The target is RNA polymerase subunit sigma-70 from Bacillota, possibly a single domain: MRSEEEIIDLIVNRDESVMSELMDKYQRPLMRLAMNMLDSEEDARECVNDTFYEVWKSVPQNRPKYLFAYSATICRHLICKRIEHDKALKRSSNVIELTSEMEQCIGREDNLPDGDEERLGELLDQFLKGVPVQKRNMFIQRYWYSEPIRTIAQLQGKSESTVKVTLHRMRKELKLFLENNDVEL

The starting design is a 68-residue minibinder: SRRRFYRLKKSVIAIYVYYMADGLTEENFEKAIKKIREFLKKRGVSDEMAMILIAPLLQTFVNAMREQ

A model of the two together, with the target as the first chain:
Amino acid sequence: MRSEEEIIDLIVNRDESVMSELMDKYQRPLMRLAMNMLDSEEDARECVNDTFYEVWKSVPQNRPKYLFAYSATICRHLICKRIEHDKALKRSSNVIELTSEMEQCIGREDNLPDGDEERLGELLDQFLKGVPVQKRNMFIQRYWYSEPIRTIAQLQGKSESTVKVTLHRMRKELKLFLENNDVEL
Amino acid sequence: SRRRFYRLKKSVIAIYVYYMADGLTEENFEKAIKKIREFLKKRGVSDEMAMILIAPLLQTFVNAMREQ
Repeated sequence: MRSEEEIIDLIVNRDESVMSELMDKYQRPLMRLAMNMLDSEEDARECVNDTFYEVWKSVPQNRPKYLFAYSATICRHLICKRIEHDKALKRSSNVIELTSEMEQCIGREDNLPDGDEERLGELLDQFLKGVPVQKRNMFIQRYWYSEPIRTIAQLQGKSESTVKVTLHRMRKELKLFLENNDVEL
Repeated sequence: SRRRFYRLKKSVIAIYVYYMADGLTEENFEKAIKKIREFLKKRGVSDEMAMILIAPLLQTFVNAMREQ
């Protein structure tokens, strides 16, 4: 199997034959990503197919360092646009949905806790519930949705400098919070 | 399941942020990813699911390097 760098080089050189290898490598994990966010397998397949088309079109100009991460980011954005479009057709004008996905999961009670896996998730939930909503949204946009600082600043109506400082402080605060709750990493 | 996926995603984000709190550096990123892979393997997470969970953090790191 070719490395991601070799696959990127072939795409840049417009060698269409490499796309079947790319699809063989990424089809399943991208479908799993899409099925975790969409209810329809057909909608998920459409988003994944559009992802490969966008990778083919955009890689020559954007030359990503990590091809799967780049592909998954495109896929997530296409999924989110579809979700936004569907809500607009239901006359929802609120686009906060992209940042509210994690909020819908914050504080949800499961059955009995199961080891370290649930402890870290619960602690993150507790931490985020304890911070102002605008800071919480910046954190979610950055670490859940992988948004660039420029995009977060635009969405939050803040300067890029403010977003950077806020996220810097939040990283330190979360580390201290975890240490104070006996997390050993 | 969708619930387990989100619980794992929260956990790997917490680990990532923990290590990156000491600085947005390649060294700290490598430590974070190593720990995340150990965390996921201990919990029986397949390589495919681990790749899906780690990919957004790779992109976040790439963005961080561009923004410095």

The site is mostly helical. Binder helix 1 lies against the target's Leu120, Leu124, Phe139, Tyr143 and Trp144, with acidic Glu117 and Glu118 near its start and basic Arg171 and Lys175 near its end. Helix 3 runs from the target's Arg28 and Arg32 past Tyr66 to Arg142, while helix 2 touches more sparingly.

Below, substitutions are always in the binder, and three-letter names denote target residues unless marked otherwise. All structures and binding effects are computed rather than measured, and may be mistaken.

Problem: Arginine 2 contacts Asn36 and pairs with Asp39, while valine 17 rests against Phe139, Tyr143, Arg171 and Leu174. If I change arginine 2 to tyrosine and valine 17 to glutamate, does binding go down?

Solution: No, it is predicted to hold steady, and the start remains the incumbent. The glutamate keeps valine's neighbours and hydrogen-bonds to Tyr143, perhaps offsetting the lost Asp39 salt bridge.

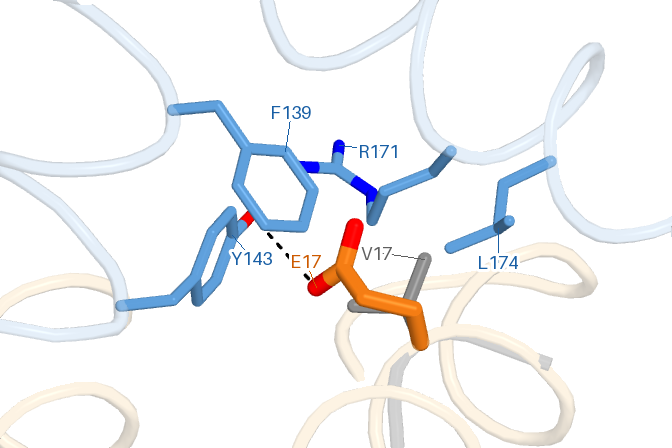
Valine 17 to glutamate beside Phe139, Tyr143, Arg171 and Leu174, with the old side chain gray, the new orange and target residues blue. Throughout, dashed lines are the polar contacts of just the one model drawn; the text goes by what most predictions agree on, which may be fewer bonds.

Problem: Arginine 3 sits near Arg108, and alanine 21 touches Arg171 and Lys175. What is the expected outcome of arginine 3 to glutamate with alanine 21 to glycine?

Solution: Probably improved binding, making this variant the incumbent. The glutamate only grazes Asp110, and the glycine makes little contact. Relief of repulsion from Arg108 is plausible, but neither substitution is tested alone.

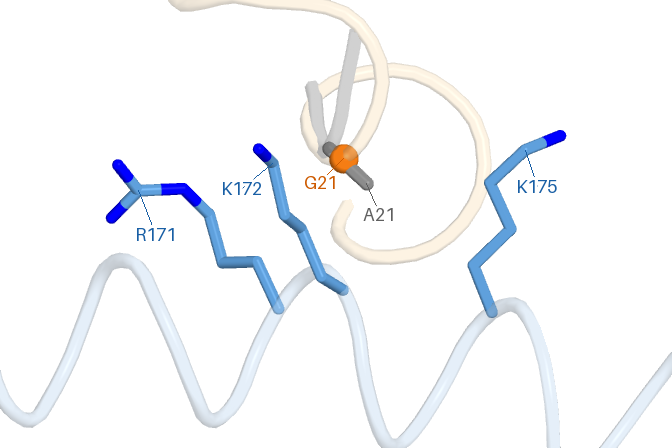
Alanine 21 to glycine near Arg171, Lys172 and Lys175.

Problem: Arginine 7 touches Leu112 and pairs with Glu118. Indicate whether arginine 7 to methionine raises, lowers or preserves binding.

Solution: Preserves it, by prediction, so the incumbent stays. Methionine lies against Glu118 and Gly121, and this packing may compensate for the missing salt bridge.

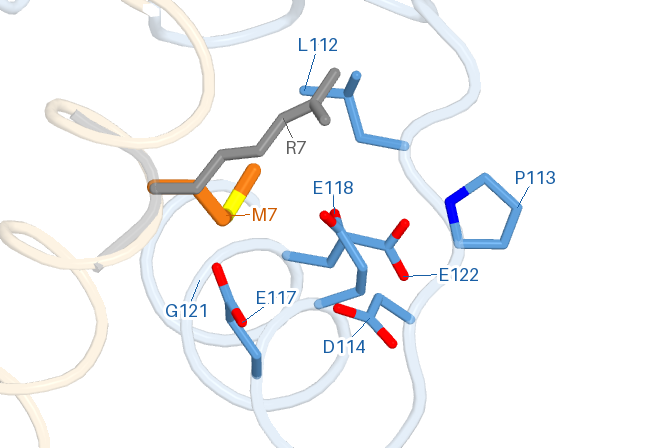
Arginine 7 to methionine near Leu112, Glu118 and Gly121.

Problem: Tyrosine 19 touches Leu185 and hydrogen-bonds to its backbone. If I change tyrosine 19 to leucine, does binding drop?

Solution: No, predicted binding holds, as does the incumbent. Leucine still touches Leu185, suggesting the hydrogen bond is dispensable.

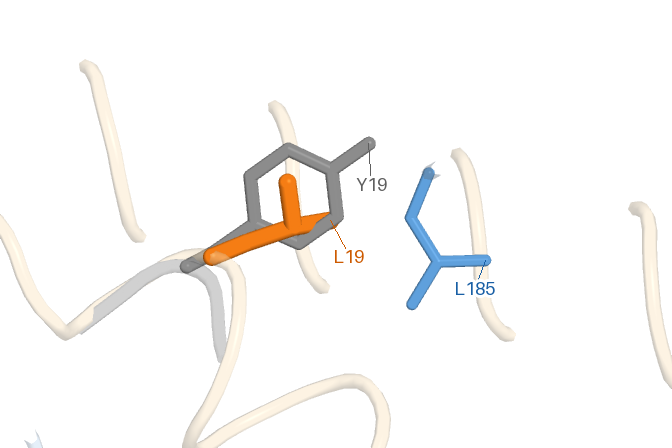
Tyrosine 19 to leucine beside Leu185.

Problem: Alanine 14 grazes Leu120, Leu174 and Leu178, while asparagine 63, in helix 3, hydrogen-bonds to the Ser146 backbone. What should follow from alanine 14 to arginine with asparagine 63 to glutamate?

Solution: Probably diminished binding, so the incumbent stays. The arginine reaches the Leu120 backbone and the glutamate pairs with Arg142, but binder Ile15 loses its packing. A bulky charge among leucines may be costly, though either substitution could be responsible.

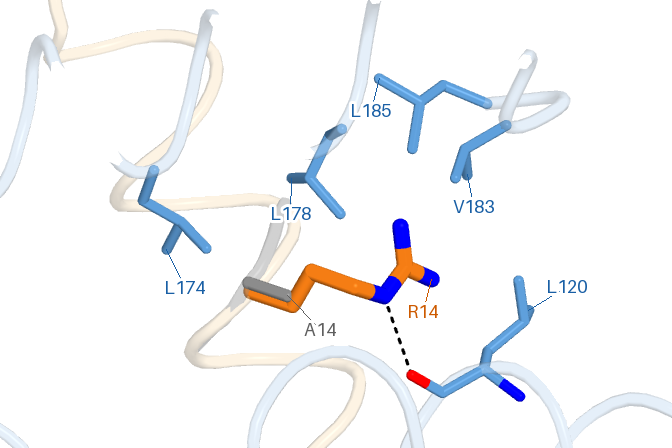
Alanine 14 to arginine among Leu120, Leu174 and Leu178.

Problem: Serine 11 touches Leu120, and methionine 65, in helix 3, has no lasting target contact. Does serine 11 to alanine with methionine 65 to proline raise, lower or preserve binding?

Solution: It preserves modelled binding, and neither is kept. Alanine still meets Leu120. Proline usually disrupts helices, but may matter little so near the chain's end.

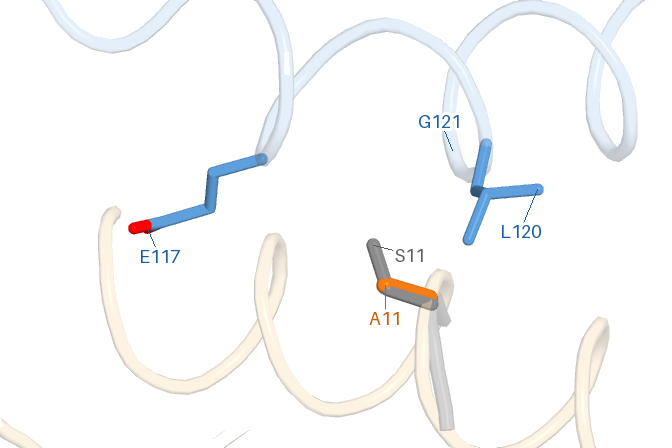
Serine 11 to alanine near Glu117, Leu120 and Gly121.

Problem: In helix 3, methionine 49 brushes Arg32 and Asn36, and leucine 57 brushes Tyr143. If I change methionine 49 to arginine and leucine 57 to isoleucine, does binding fall?

Solution: No, it is computed to hold steady, leaving the incumbent in place. The arginine approaches the like-charged Arg32, and the isoleucine makes no consistent contact. Both positions seem peripheral.

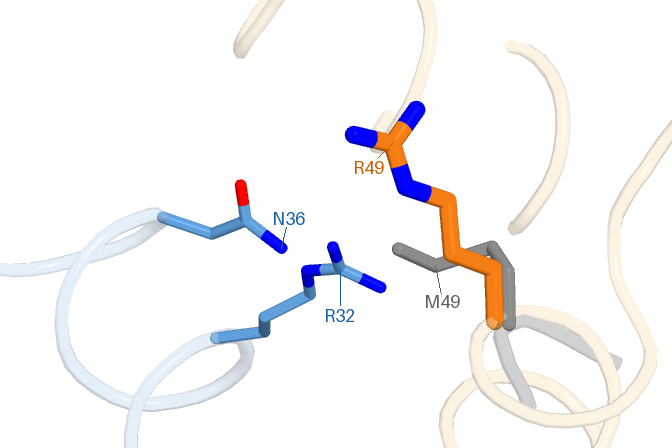
Methionine 49 to arginine near Arg32 and Asn36.

Problem: Leucine 58, midway along helix 3, rests on Tyr66 and Ala69. What is the expected outcome of leucine 58 to glutamate?

Solution: Probably improved binding, and this becomes the incumbent. Glutamate keeps only the Tyr66 contact, while binder Lys9 gains a hydrogen bond to the Trp144 backbone. That bond also appears in variants that do no better, so the contacts leave the gain unexplained.

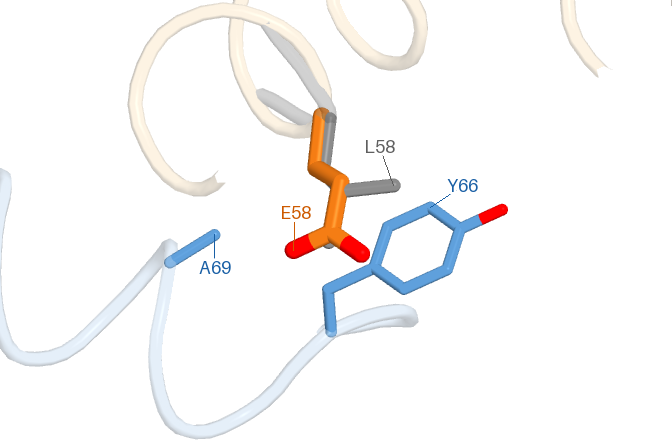
Leucine 58 to glutamate beside Tyr66 and Ala69.

Problem: At opposite ends of helix 3, glutamate 48 pairs with Arg28 and Arg32, while glutamate 67 pairs with Arg142 and hydrogen-bonds to Ile149 and Lys164. Indicate whether glutamate 48 to tyrosine with glutamate 67 to glutamine raises, lowers or preserves binding.

Solution: Lowers it, by prediction, so both are dropped. Tyrosine retains only packing against Pro29, and glutamine against Ile149. Losing salt bridges is a likely cause, with each position's share unknown.

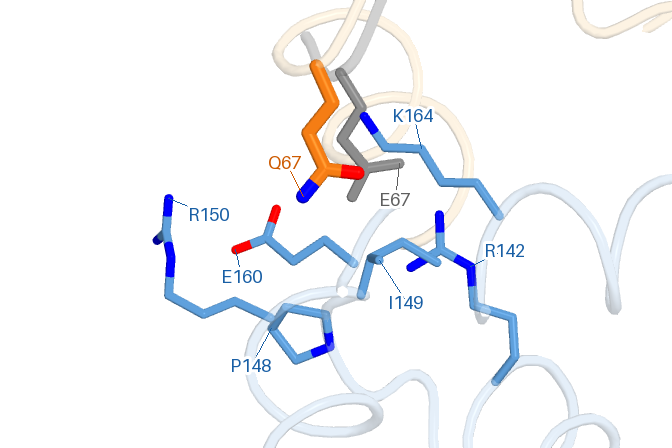
Glutamate 67 to glutamine near Arg142, Ile149 and Lys164.

Problem: Tyrosine 16 lies against Tyr143, and methionine 51 against Pro29 and Phe68. If I change tyrosine 16 to isoleucine and methionine 51 to isoleucine, does binding go down?

Solution: Yes, predicted binding drops, and the incumbent stays. Position 16 now scarcely reaches Tyr143, and position 51 loses Pro29. Shorter, branched side chains may fail to span these gaps.

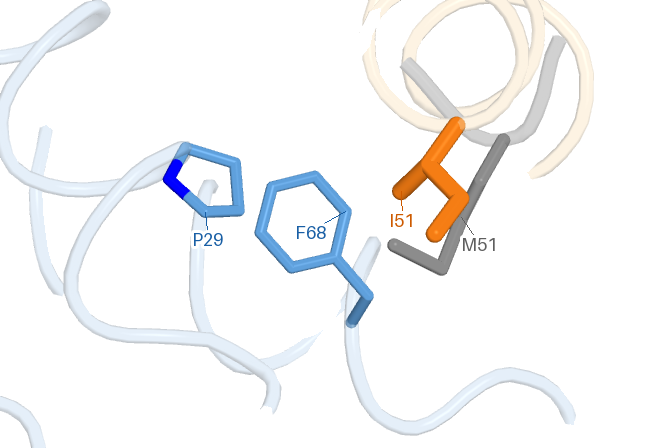
Methionine 51 to isoleucine beside Pro29 and Phe68.

Problem: Lysine 35, in helix 2, touches Leu185. What is expected of lysine 35 to arginine?

Solution: Probably unchanged binding, so lysine stays. Arginine makes the same contact, presumably because it is similarly long and positive.

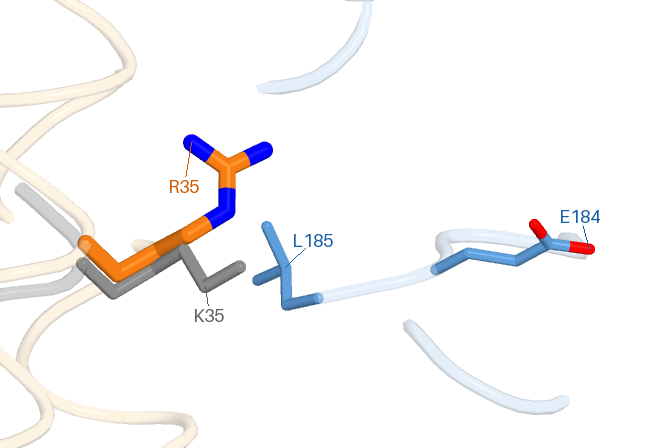
Lysine 35 to arginine near Glu184 and Leu185.

Problem: Tyrosine 18 hydrogen-bonds to Lys175 and Glu179, and aspartate 22 pairs with Lys175. Does tyrosine 18 to phenylalanine with aspartate 22 to glutamine raise, lower or preserve binding?

Solution: It preserves computed binding, and the incumbent stands. The packing survives without those polar bonds, which may add little where water competes for them.

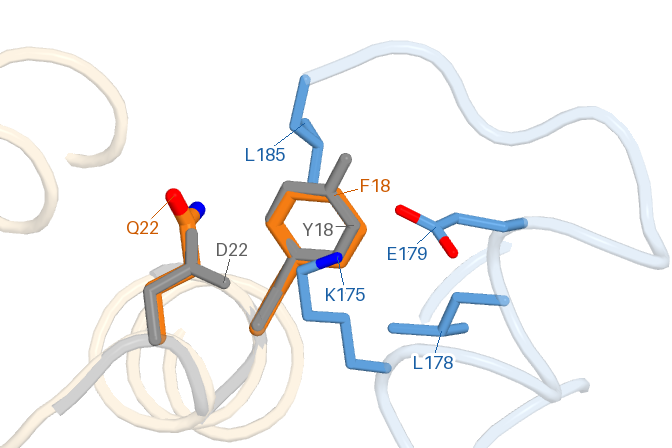
Tyrosine 18 to phenylalanine and aspartate 22 to glutamine near Lys175, Leu178, Glu179 and Leu185.

Problem: Lysine 9 touches Trp144 and hydrogen-bonds to its backbone, while serine 46, in a loop, grazes Arg32. If I change lysine 9 to glutamine and serine 46 to aspartate, does binding fall?

Solution: No, it is predicted to rise, giving a new incumbent. Glutamine stays against Trp144 and hydrogen-bonds to Arg76, and aspartate forms a salt bridge with Arg32. Either or both may help by better complementing a target arginine.

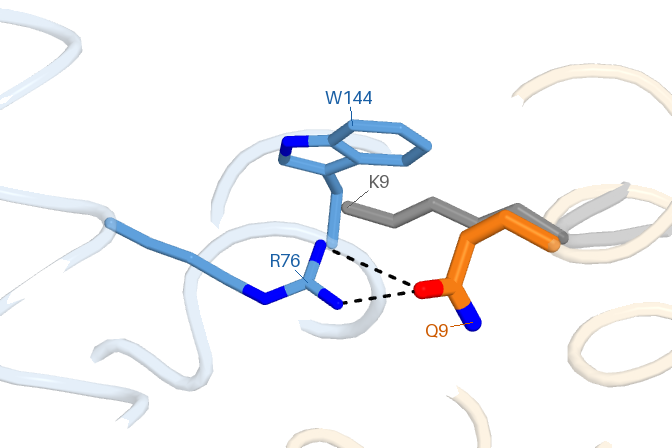
Lysine 9 to glutamine near Arg76 and Trp144.

Problem: Arginine 66, late in helix 3, hydrogen-bonds to the Arg63 backbone. What should follow from arginine 66 to tryptophan?

Solution: Probably unchanged binding, so arginine stays. Tryptophan finds no stable partner, suggesting the lost bond contributes little.

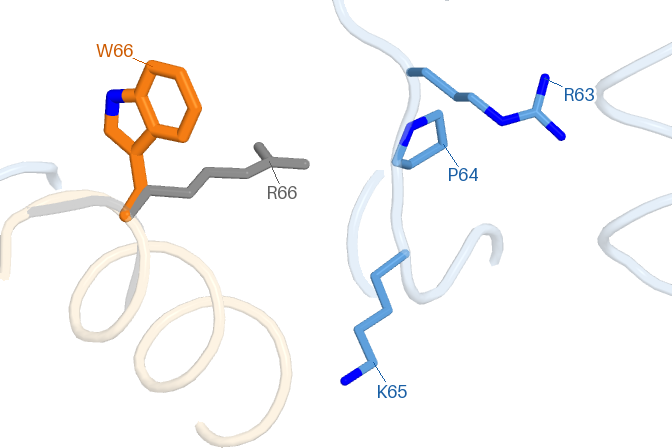
Arginine 66 to tryptophan near Arg63, Pro64 and Lys65.

Problem: Tyrosine 18 contacts Lys175, Leu178, Glu179 and Leu185. Indicate whether tyrosine 18 to glutamate raises, lowers or preserves binding.

Solution: Preserves it, by prediction, and the incumbent remains. A new salt bridge with Lys175 may balance repulsion from Glu179 and lost packing against Leu178.

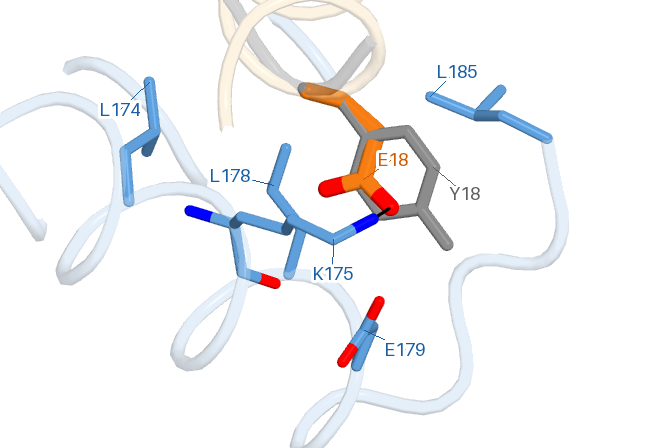
Tyrosine 18 to glutamate near Lys175, Leu178 and Glu179.

Problem: Glutamate 48 touches Pro29 and pairs with Arg28 and Arg32. If I change glutamate 48 to lysine, does binding go down?

Solution: No, modelled binding holds, as does the incumbent. Both bridges vanish and lysine sits near Arg28, so the contacts do not explain this tolerance. The earlier paired loss may owe more to position 67, or binder Asp46 may now compensate.

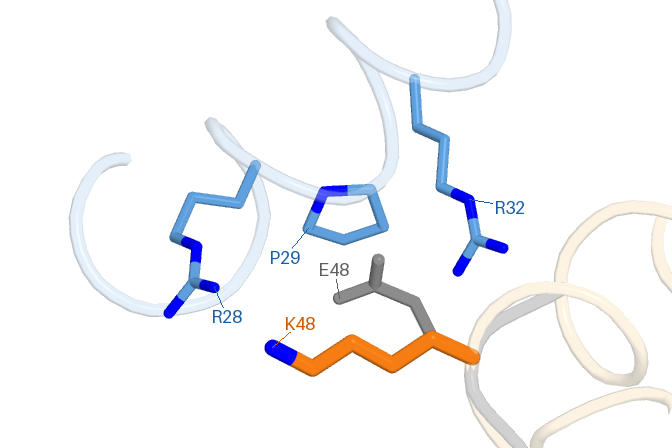
Glutamate 48 to lysine near Arg28, Pro29 and Arg32.

Problem: Isoleucine 15 touches Leu120 and Leu185, while phenylalanine 29, in helix 2, brushes Tyr66. What is expected of isoleucine 15 to valine with phenylalanine 29 to arginine?

Solution: Probably unchanged binding, and neither is kept. Valine retains only Leu185, and arginine has no lasting target contact. The lost contacts appear minor.

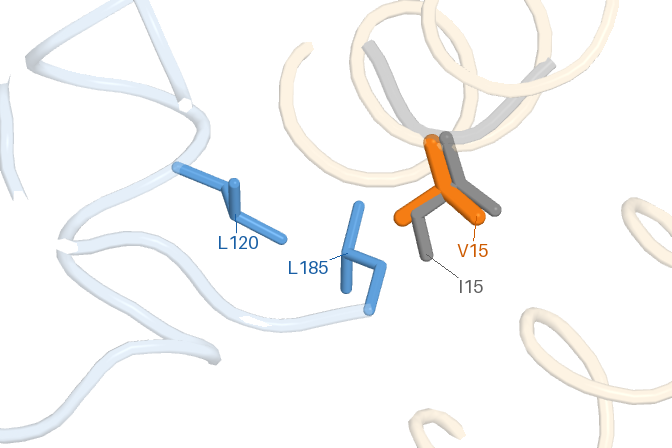
Isoleucine 15 to valine beside Leu120 and Leu185.

The best design overall combines arginine 3 to glutamate, lysine 9 to glutamine, alanine 21 to glycine, serine 46 to aspartate and leucine 58 to glutamate. Its interface is modelled with confidence, and it is predicted to bind far better than the start: SRERFYRLQKSVIAIYVYYMGDGLTEENFEKAIKKIREFLKKRGVDDEMAMILIAPLEQTFVNAMREQ

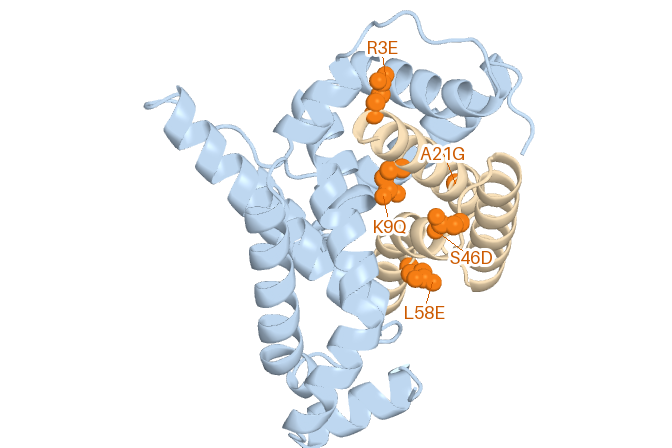
The final complex, with the target pale blue, the binder pale orange and side chains that differ from the start as orange spheres.

In the modelled interface, binder Ile13 and Val17 cover the patch around target Phe139 and Tyr143, binder Lys10 pairs with target Asp125, and binder Ile52 and Ala55 meet target Phe68. Of these positions only 17 is varied, and it accepts glutamate in a paired substitution.

Around this core, the predictions favor acidic or neutral polar side chains near target arginines, as with binder Glu3, Gln9, Asp46 and Glu67. They also favor glycine at 21, glutamate at 58, a small residue at 14, asparagine at 63, and the reach of tyrosine at 16 and methionine at 51. Only the preference at 58 is isolated, and the others rest on paired substitutions.

Binder positions 7, 18, 19, 35 and 66 tolerate the replacements tried, and 48 accepts lysine with aspartate present at 46. The predictions argue against combinations that push a bulky charge among the target's leucines, shorten the side chains at 16 and 51, or remove the acids from both ends of helix 3.